Nanobody variants against an LptE family protein

The nanobody covers a patch of β-strands and adjoining loops on an LptE family protein from a Saprospiraceae bacterium, where aromatic side chains lie among charged and polar ones. All structures and binding outcomes described here are computed predictions, not measurements.

Target sequence: MTTYFVDNFQNDAIGAPGDLHQRFTEGLRAKIRNESRLTYNEQNPDIEFSGRIVRFSITPESPQAGNTVALNKFEITVSVDYFNNKDESKNWKSKQFTFFRTFESDKDFISIQDALIDEIFKQLYENVFNEAFTGW

Starting nanobody sequence: QVQLQESGGGLVQAGGSLRLSCAASGSDFILYAADWDRQAPGKQRELVATISRSNLTMYADSVKGRFTISRDNAKNTVYLQMNSLKPEDTAVYYCNARVTDAGGRGGDYWGQGTQVTVSS

Modelled complex:
Amino acid sequence: MTTYFVDNFQNDAIGAPGDLHQRFTEGLRAKIRNESRLTYNEQNPDIEFSGRIVRFSITPESPQAGNTVALNKFEITVSVDYFNNKDESKNWKSKQFTFFRTFESDKDFISIQDALIDEIFKQLYENVFNEAFTGW
Amino acid sequence: QVQLQESGGGLVQAGGSLRLSCAASGSDFILYAADWDRQAPGKQRELVATISRSNLTMYADSVKGRFTISRDNAKNTVYLQMNSLKPEDTAVYYCNARVTDAGGRGGDYWGQGTQVTVSS
């Protein structure tokens, strides 16, 4: 197993920034490049990742006990297809990966959005990588 | 904006072969991925095969070794070659095409289905 491809993820999440799928795609490519011995190749790859961002949401949470402002939960879900041309028993289709961060409801989400996305994406890349490479 | 035309179904004897086609037409789209599903009478719809943009594939266990999904990107067409057909393959076969536009937005399109009947 020597080559990998990460296709451009699609943006299917209502309310997501227009470039969110590109950010996810580029970060996953970097994760695999930096942490594996695989070579990127679009033509006849040994493995492929593709999919879509399907959730980008903020929902209220209960206040912390005792005194503070209410919290919001910011959540991102990606649906990932993993093709393994060398071992098809390891394929998965539309496997969902979710992570979240909380933030205080008096914060301006737009001003902290990029930092929260970076934190969530870092964990999502780790979860996808581990599922594809180490949980076998 | 994308239209799918399925063809290739019909009646065939057990052990025979059919080739289904799903031609996508429209403007300003890329065929990202495609599936073939099937639904037998009284049964749930099931995934038969998937093909990625780079031609990697997945198959249901029940068809592995007998069916082959392929694509011709120049024609925006997806095929399902069905060999060694069995009566239990009798179903309506549906094509799903996942497309993407220049902005990276996806769209799912389904064909109307084509009947495959395998007689014993």

Residues are numbered sequentially along each chain, not by an antibody scheme, and mutations are always in the binder. Initially, CDR2 lies across target F5, E48 and F83, CDR1 meets the region around target D7, and CDR3 reaches target Q10 and D12. Each variant is made from, and compared with, the best design so far.

Variant 1. The mutations are R to H at position 53 and L to F at position 56, both in CDR2. R53 forms a salt bridge with target D7, and L56 rests against target F83 and N85. The variant ranks far worse and has no reliable pose. Histidine is shorter than arginine and mostly neutral, while phenylalanine needs more room than leucine, so either could be responsible.

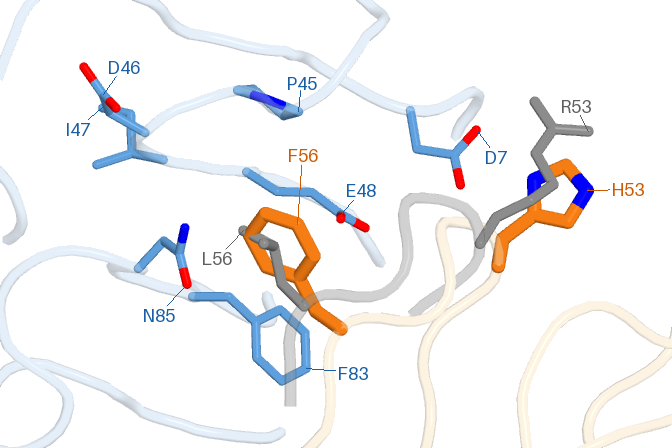
R to H at position 53 and L to F at position 56 near target D7, F83 and N85, with old side chains gray, new ones orange and target residues blue. The close-ups each come from a single predicted structure, whose polar contacts are dashed; the text follows the consensus of the predictions, so the two can differ.

Variant 2. M to I at position 58 in CDR2 accompanies three CDR3 mutations: R to Q at position 98, V to L at position 99 and G to K at position 107. M58 lies against target F83, N91, W92 and K93. R98 bonds to target Q10 and D12 but sits near the like-charged target R52. The V99 backbone hydrogen-bonds to target Q10, and G107 has no stable contact. The ranking is essentially unchanged, and nothing is kept. I58 retains only target F83 and N91, Q98 gives up arginine's bonds, and binder T50 gains a hydrogen bond to target K93. Relief from repulsion may offset some of the losses.

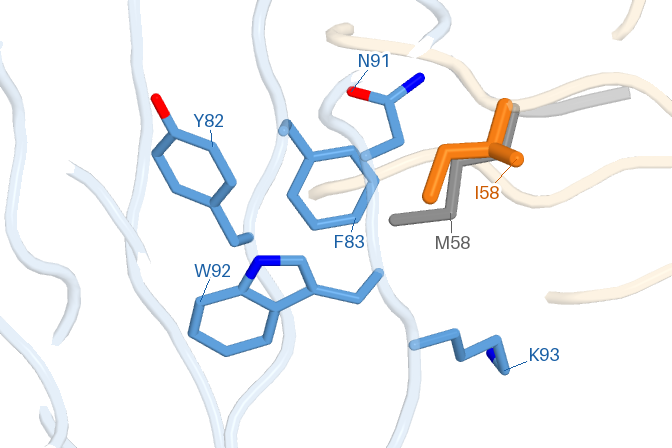
M to I at position 58, with target F83, N91, W92 and K93.

Variant 3. This combines S to Q at position 52 in CDR2 with R to Y at position 98, V to Y at position 99 and G to L at position 106 in CDR3. S52 hydrogen-bonds to target E48 and lies against target F83. R98 and V99 engage target Q10, which G106 only grazes. It ranks far worse, and its placement is uncertain. Glutamine may not fit where serine does, but the bulky CDR3 residues are also suspects.

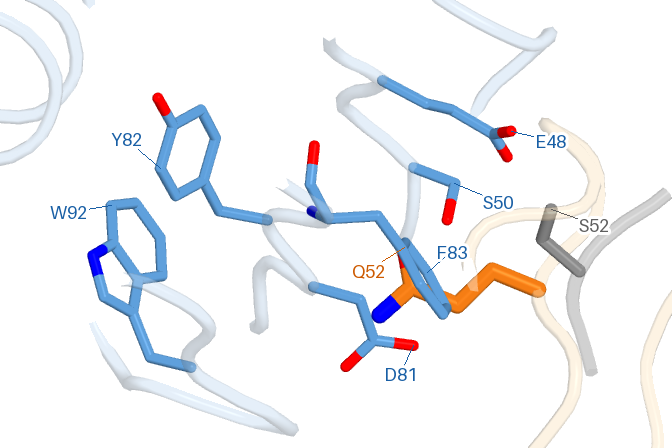
S to Q at position 52, overlaid on the earlier pose beside target E48 and F83.

Variant 4. L to T at position 56 joins V to Y at position 99, G to D at position 103 and G to H at position 104. L56 contacts target F83 and N85, G103 brushes target H21, and the V99 and G104 backbones bond to target Q10 and N11, respectively. The result ranks far worse, with no dependable pose. Threonine offers less nonpolar surface, and replacing glycines may restrict CDR3.

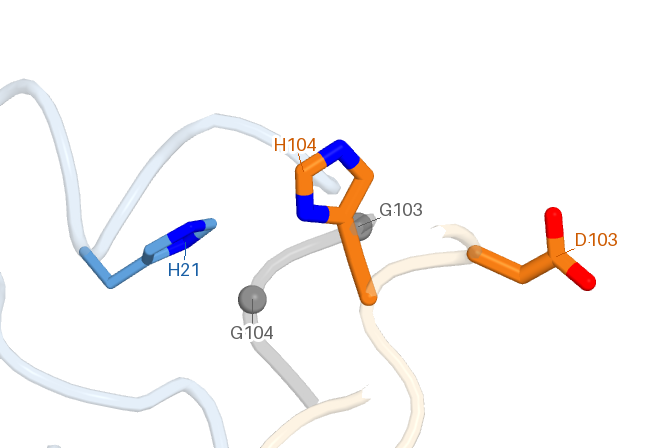
G to D at position 103 and G to H at position 104, overlaid on the earlier pose near target H21.

Variant 5. CDR1 takes L to I at position 31 and Y to A at position 32, alongside S to A at position 54 in CDR2 and G to K at position 106. L31 makes no lasting contact, whereas Y32 lies on target D7, Q10 and S50 and bonds to nearby backbone. S54 touches target F5 and P45 and hydrogen-bonds to target E48, and G106 skims target Q10 and D12. This variant ranks better and becomes the best design so far. A32 leaves the interface, A54 holds target P45 and bonds to E48 through its backbone, and K106 settles on target Q10. Binder R53 now packs against target F5 and D7, although the K64 salt bridge to target E88 and the V99 backbone bond disappear. Removing tyrosine may make room for R53, but no mutation is isolated.

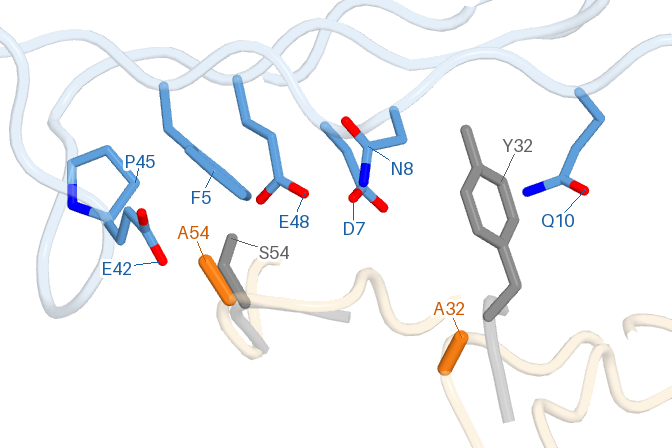
Y to A at position 32 and S to A at position 54, with target F5, D7, Q10, P45 and E48.

Variant 6. The mutations are S to T at position 52 and R to D at position 53. S52 bonds to target E48, and R53 covers target F5 and pairs with target D7. The variant ranks far worse and cannot be placed with confidence. Aspartate would face a like charge at target D7, and threonine's extra methyl may crowd the serine site.

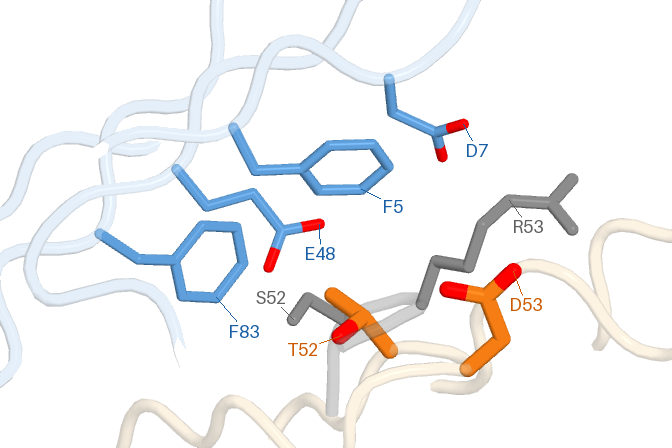
S to T at position 52 and R to D at position 53, overlaid on the earlier pose with target F5, D7, E48 and F83.

Variant 7. L to F at position 56 is paired with D to E at position 108 in CDR3. L56 sits on target F83 and N85, and D108 forms a salt bridge with target R52 close to target D12. Together they rank far worse. E108 keeps those relationships, while F56 spreads onto target P45 through E48. Binder M58 loses target W92, and K106 shifts from target Q10 to N8. The ring may displace its neighbours despite touching more surface.

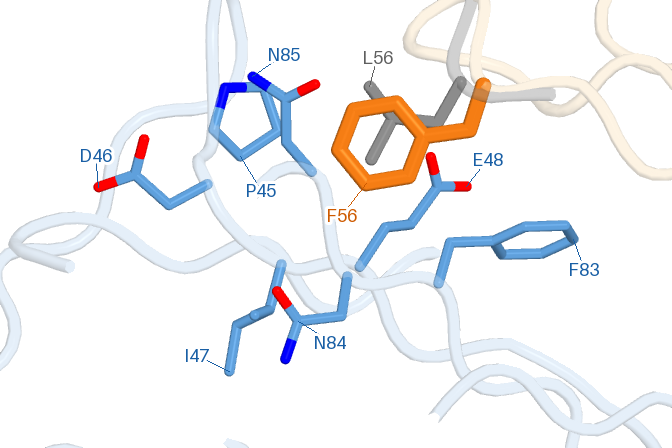
L to F at position 56, with target P45 through E48, F83 and N85.

Variant 8. This variant carries S to P at position 52, A to F at position 54 and T to Y at position 57 in CDR2, plus K to R at position 106. S52 and A54 bond to target E48, T57 lightly touches target F83 and N91, and K106 rests on target Q10. It ranks far worse, without a trustworthy pose. Proline removes the serine hydroxyl and constrains the backbone, and the added rings may crowd CDR2.

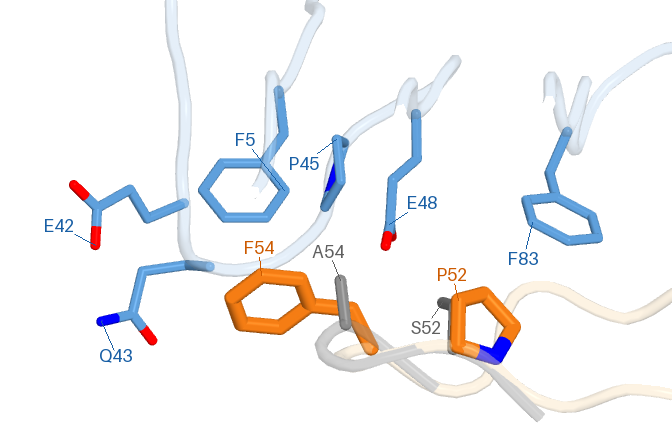
S to P at position 52 and A to F at position 54, with target F5, P45, E48 and F83.

Variant 9. CDR3 receives R to Q at position 98, V to L at position 99, T to E at position 100 and R to D at position 105. By now R98 merely sits near the like-charged target R52, and the others have no persistent contacts. The variant ranks better, and all four mutations are carried forward. Q98 hydrogen-bonds to target Q10, as does binder D108. Binder K106 gains a salt bridge to target D7 and a bond to the target N8 backbone. Less repulsion may let the loop settle, though the mutations at positions 98 and 99 brought no net gain in the different setting of variant 2.

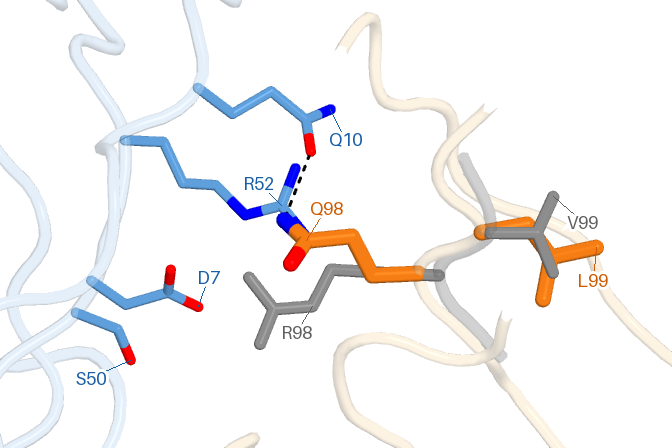
R to Q at position 98 and V to L at position 99, with target D7, Q10 and R52.

Variant 10. The mutations are A to G at position 33 in CDR1 and G to K at position 107. A33 has no regular contact, and G107 just reaches target Q10. The pair ranks better and is adopted. Neither new residue adds an interaction, binder Q98 loses its hydrogen bond, and binder E100 approaches the like-charged target D7. The contacts do not explain the gain.

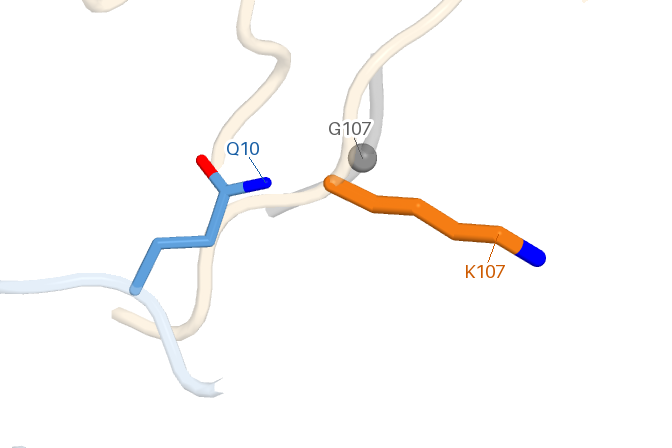
G to K at position 107, beside target Q10.

Variant 11. L to H at position 56 comes with Q to F at position 98. L56 lies on target F83 and N85, while Q98 only brushes target Q10 and R52. This ranks worse. H56 hydrogen-bonds to target E48, N85 and the P45 backbone, and F98 makes only glancing contact. The new bonds may not repay the cost of burying a polar ring.

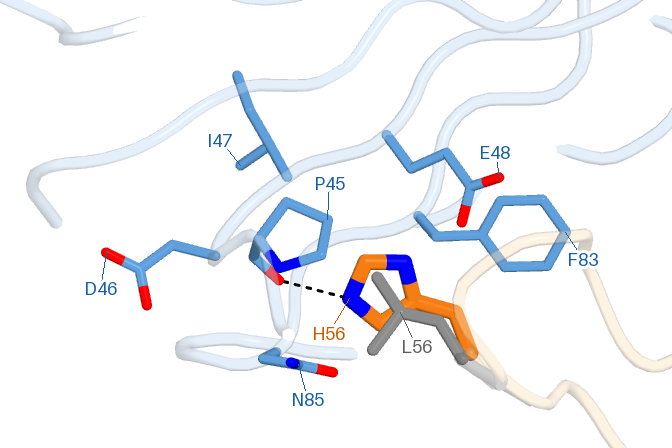
L to H at position 56, with target P45, E48, F83 and N85.

Variant 12. A to R at position 54 is combined with E to K at position 100. A54 touches target P45 and bonds through its backbone to target E48, and E100 is near target D7. A worse ranking follows. R54 extends to target F5 and E42, and K100 removes the like-charge pairing but only skims target N8. These apparent gains do not explain the result, though confining a long arginine may be costly.

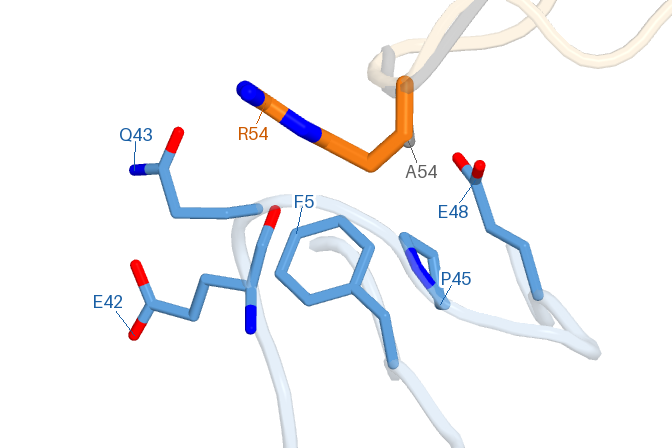
A to R at position 54, with target F5, E42, P45 and E48.

Variant 13. The mutations are A to G at position 54 and K to R at position 106. A54 rests on target P45, and K106 engages target D7, N8 and Q10. The variant ranks worse. R106 preserves the lysine's interactions, whereas G54 keeps its backbone bond but loses target P45. The missing methyl and a looser loop are plausible causes, although arginine is not cleared.

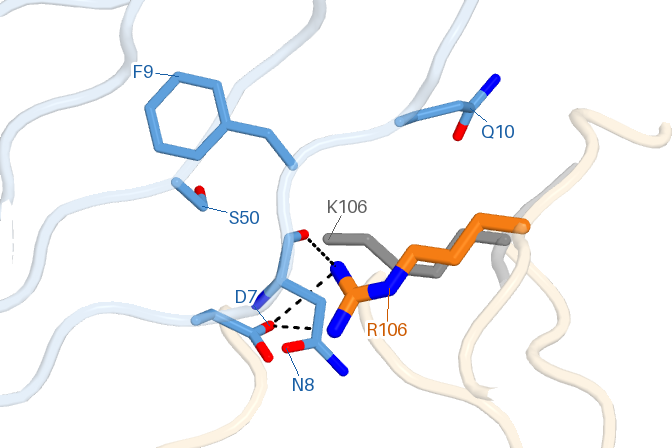
K to R at position 106, with target D7, N8 and Q10.

Variant 14. R to Q at position 53 accompanies L to H at position 56. R53 lies on target F5 and pairs with target D7, and L56 contacts target F83 and N85. The combination ranks far worse. Q53 keeps the packing but loses the salt bridge, and H56 behaves as in variant 11. The steeper fall here suggests that the charge at position 53 matters.

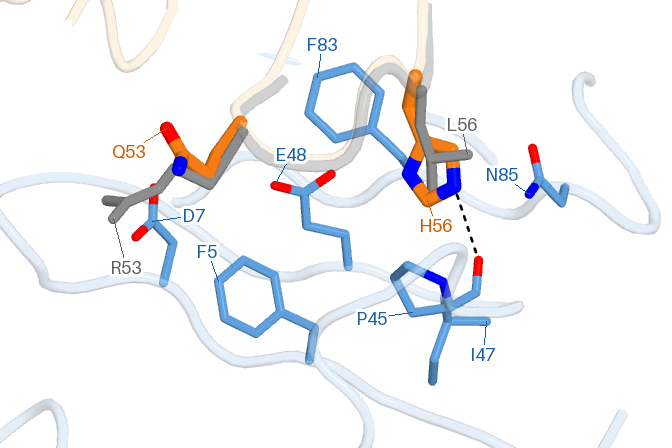
R to Q at position 53 and L to H at position 56, with target F5, D7, E48, F83 and N85.

Variant 15. CDR3 takes D to N at position 105 and D to S at position 108. D105 hydrogen-bonds to target H21. D108 bonds to target Q10 and pairs with target R52, close to target D12. The variant ranks about level and is not kept. The hydrogen bonds survive, and losing the attraction to target R52 may be balanced by losing the repulsion from target D12.

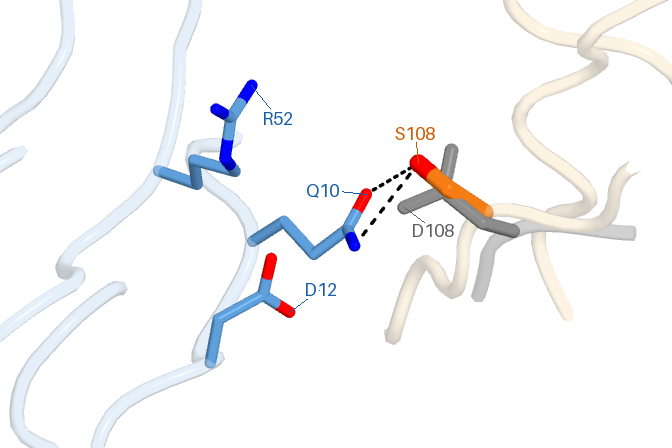
D to S at position 108, with target Q10, D12 and R52.

Variant 16. S to G at position 52 and L to F at position 56 join G to S at position 103 and D to T at position 105. S52 bonds to target E48, both it and L56 touch target F83, G103 grazes target Q22, and D105 bonds to target H21. It ranks far worse. G52 loses the hydrogen bond, F56 again spreads toward target P45, and S103 and T105 make no stable contact. Lost polar anchors and crowding may both contribute.

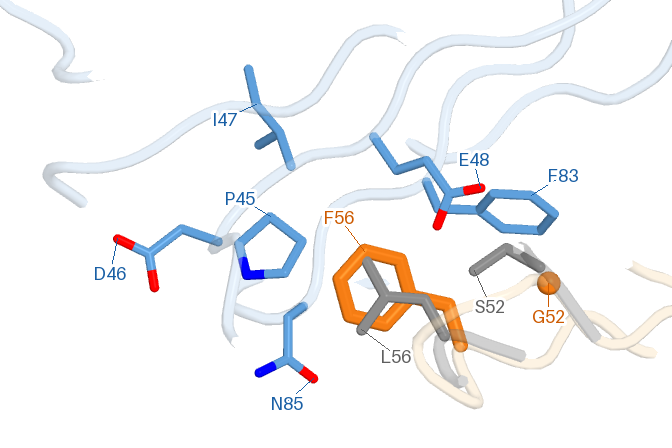
S to G at position 52 and L to F at position 56, with target P45, E48, F83 and N85.

Variant 17. The mutations are L to W at position 56 and D to A at position 105, replacing residues that contact target F83 and N85 and target H21, respectively. This variant ranks far worse. W56 keeps leucine's partners and bonds to the target P45 backbone, while A105 loses target H21. The large ring probably fits poorly, though the lost hydrogen bond may also count.

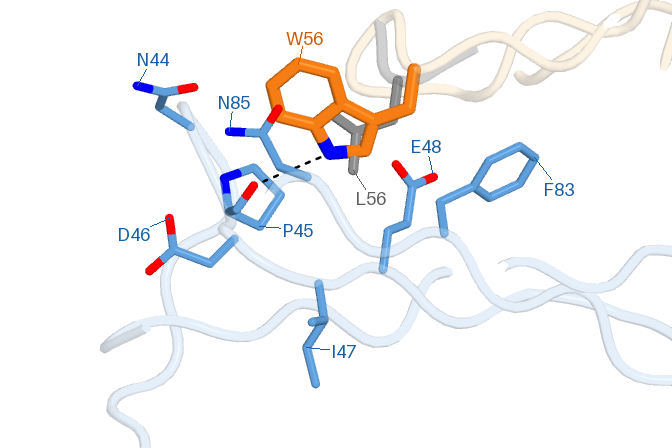
L to W at position 56, with target P45, F83 and N85.

The best design overall is variant 10, which includes the mutations of variants 5 and 9. It ranks far better than the start in predicted binding, and its interface is modelled with confidence.

Final nanobody sequence: QVQLQESGGGLVQAGGSLRLSCAASGSDFIIAGADWDRQAPGKQRELVATISRANLTMYADSVKGRFTISRDNAKNTVYLQMNSLKPEDTAVYYCNAQLEDAGGDKKDYWGQGTQVTVSS

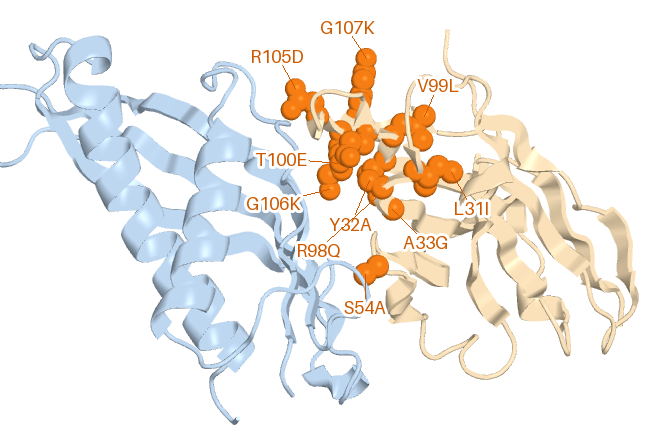
The final complex, with the target pale blue, the binder pale orange and side chains that differ from the start as orange spheres.

The predictions favor an interface carried by CDR2: a small hydroxyl at position 52 for target E48, arginine at 53 for target F5 and D7, alanine at 54 against target P45, and leucine at 56 on target F83 and N85. Binder T50 and M58 add packing on target F83, while D35 and L47 hold target K93. In CDR3, the predictions favor lysine at 106 for target D7, N8 and Q10, and a neutral glutamine at 98 near target R52. Hydrogen-bonding side chains at 105 and 108 serve target H21 and Q10, and apparently need not be charged.

They disfavor replacing S52, removing the positive charge at 53, placing either glycine or a large residue at 54, and exchanging L56 for a ring or threonine, even when new contacts appear. Because every variant combines mutations, these preferences are inferred from recurring patterns.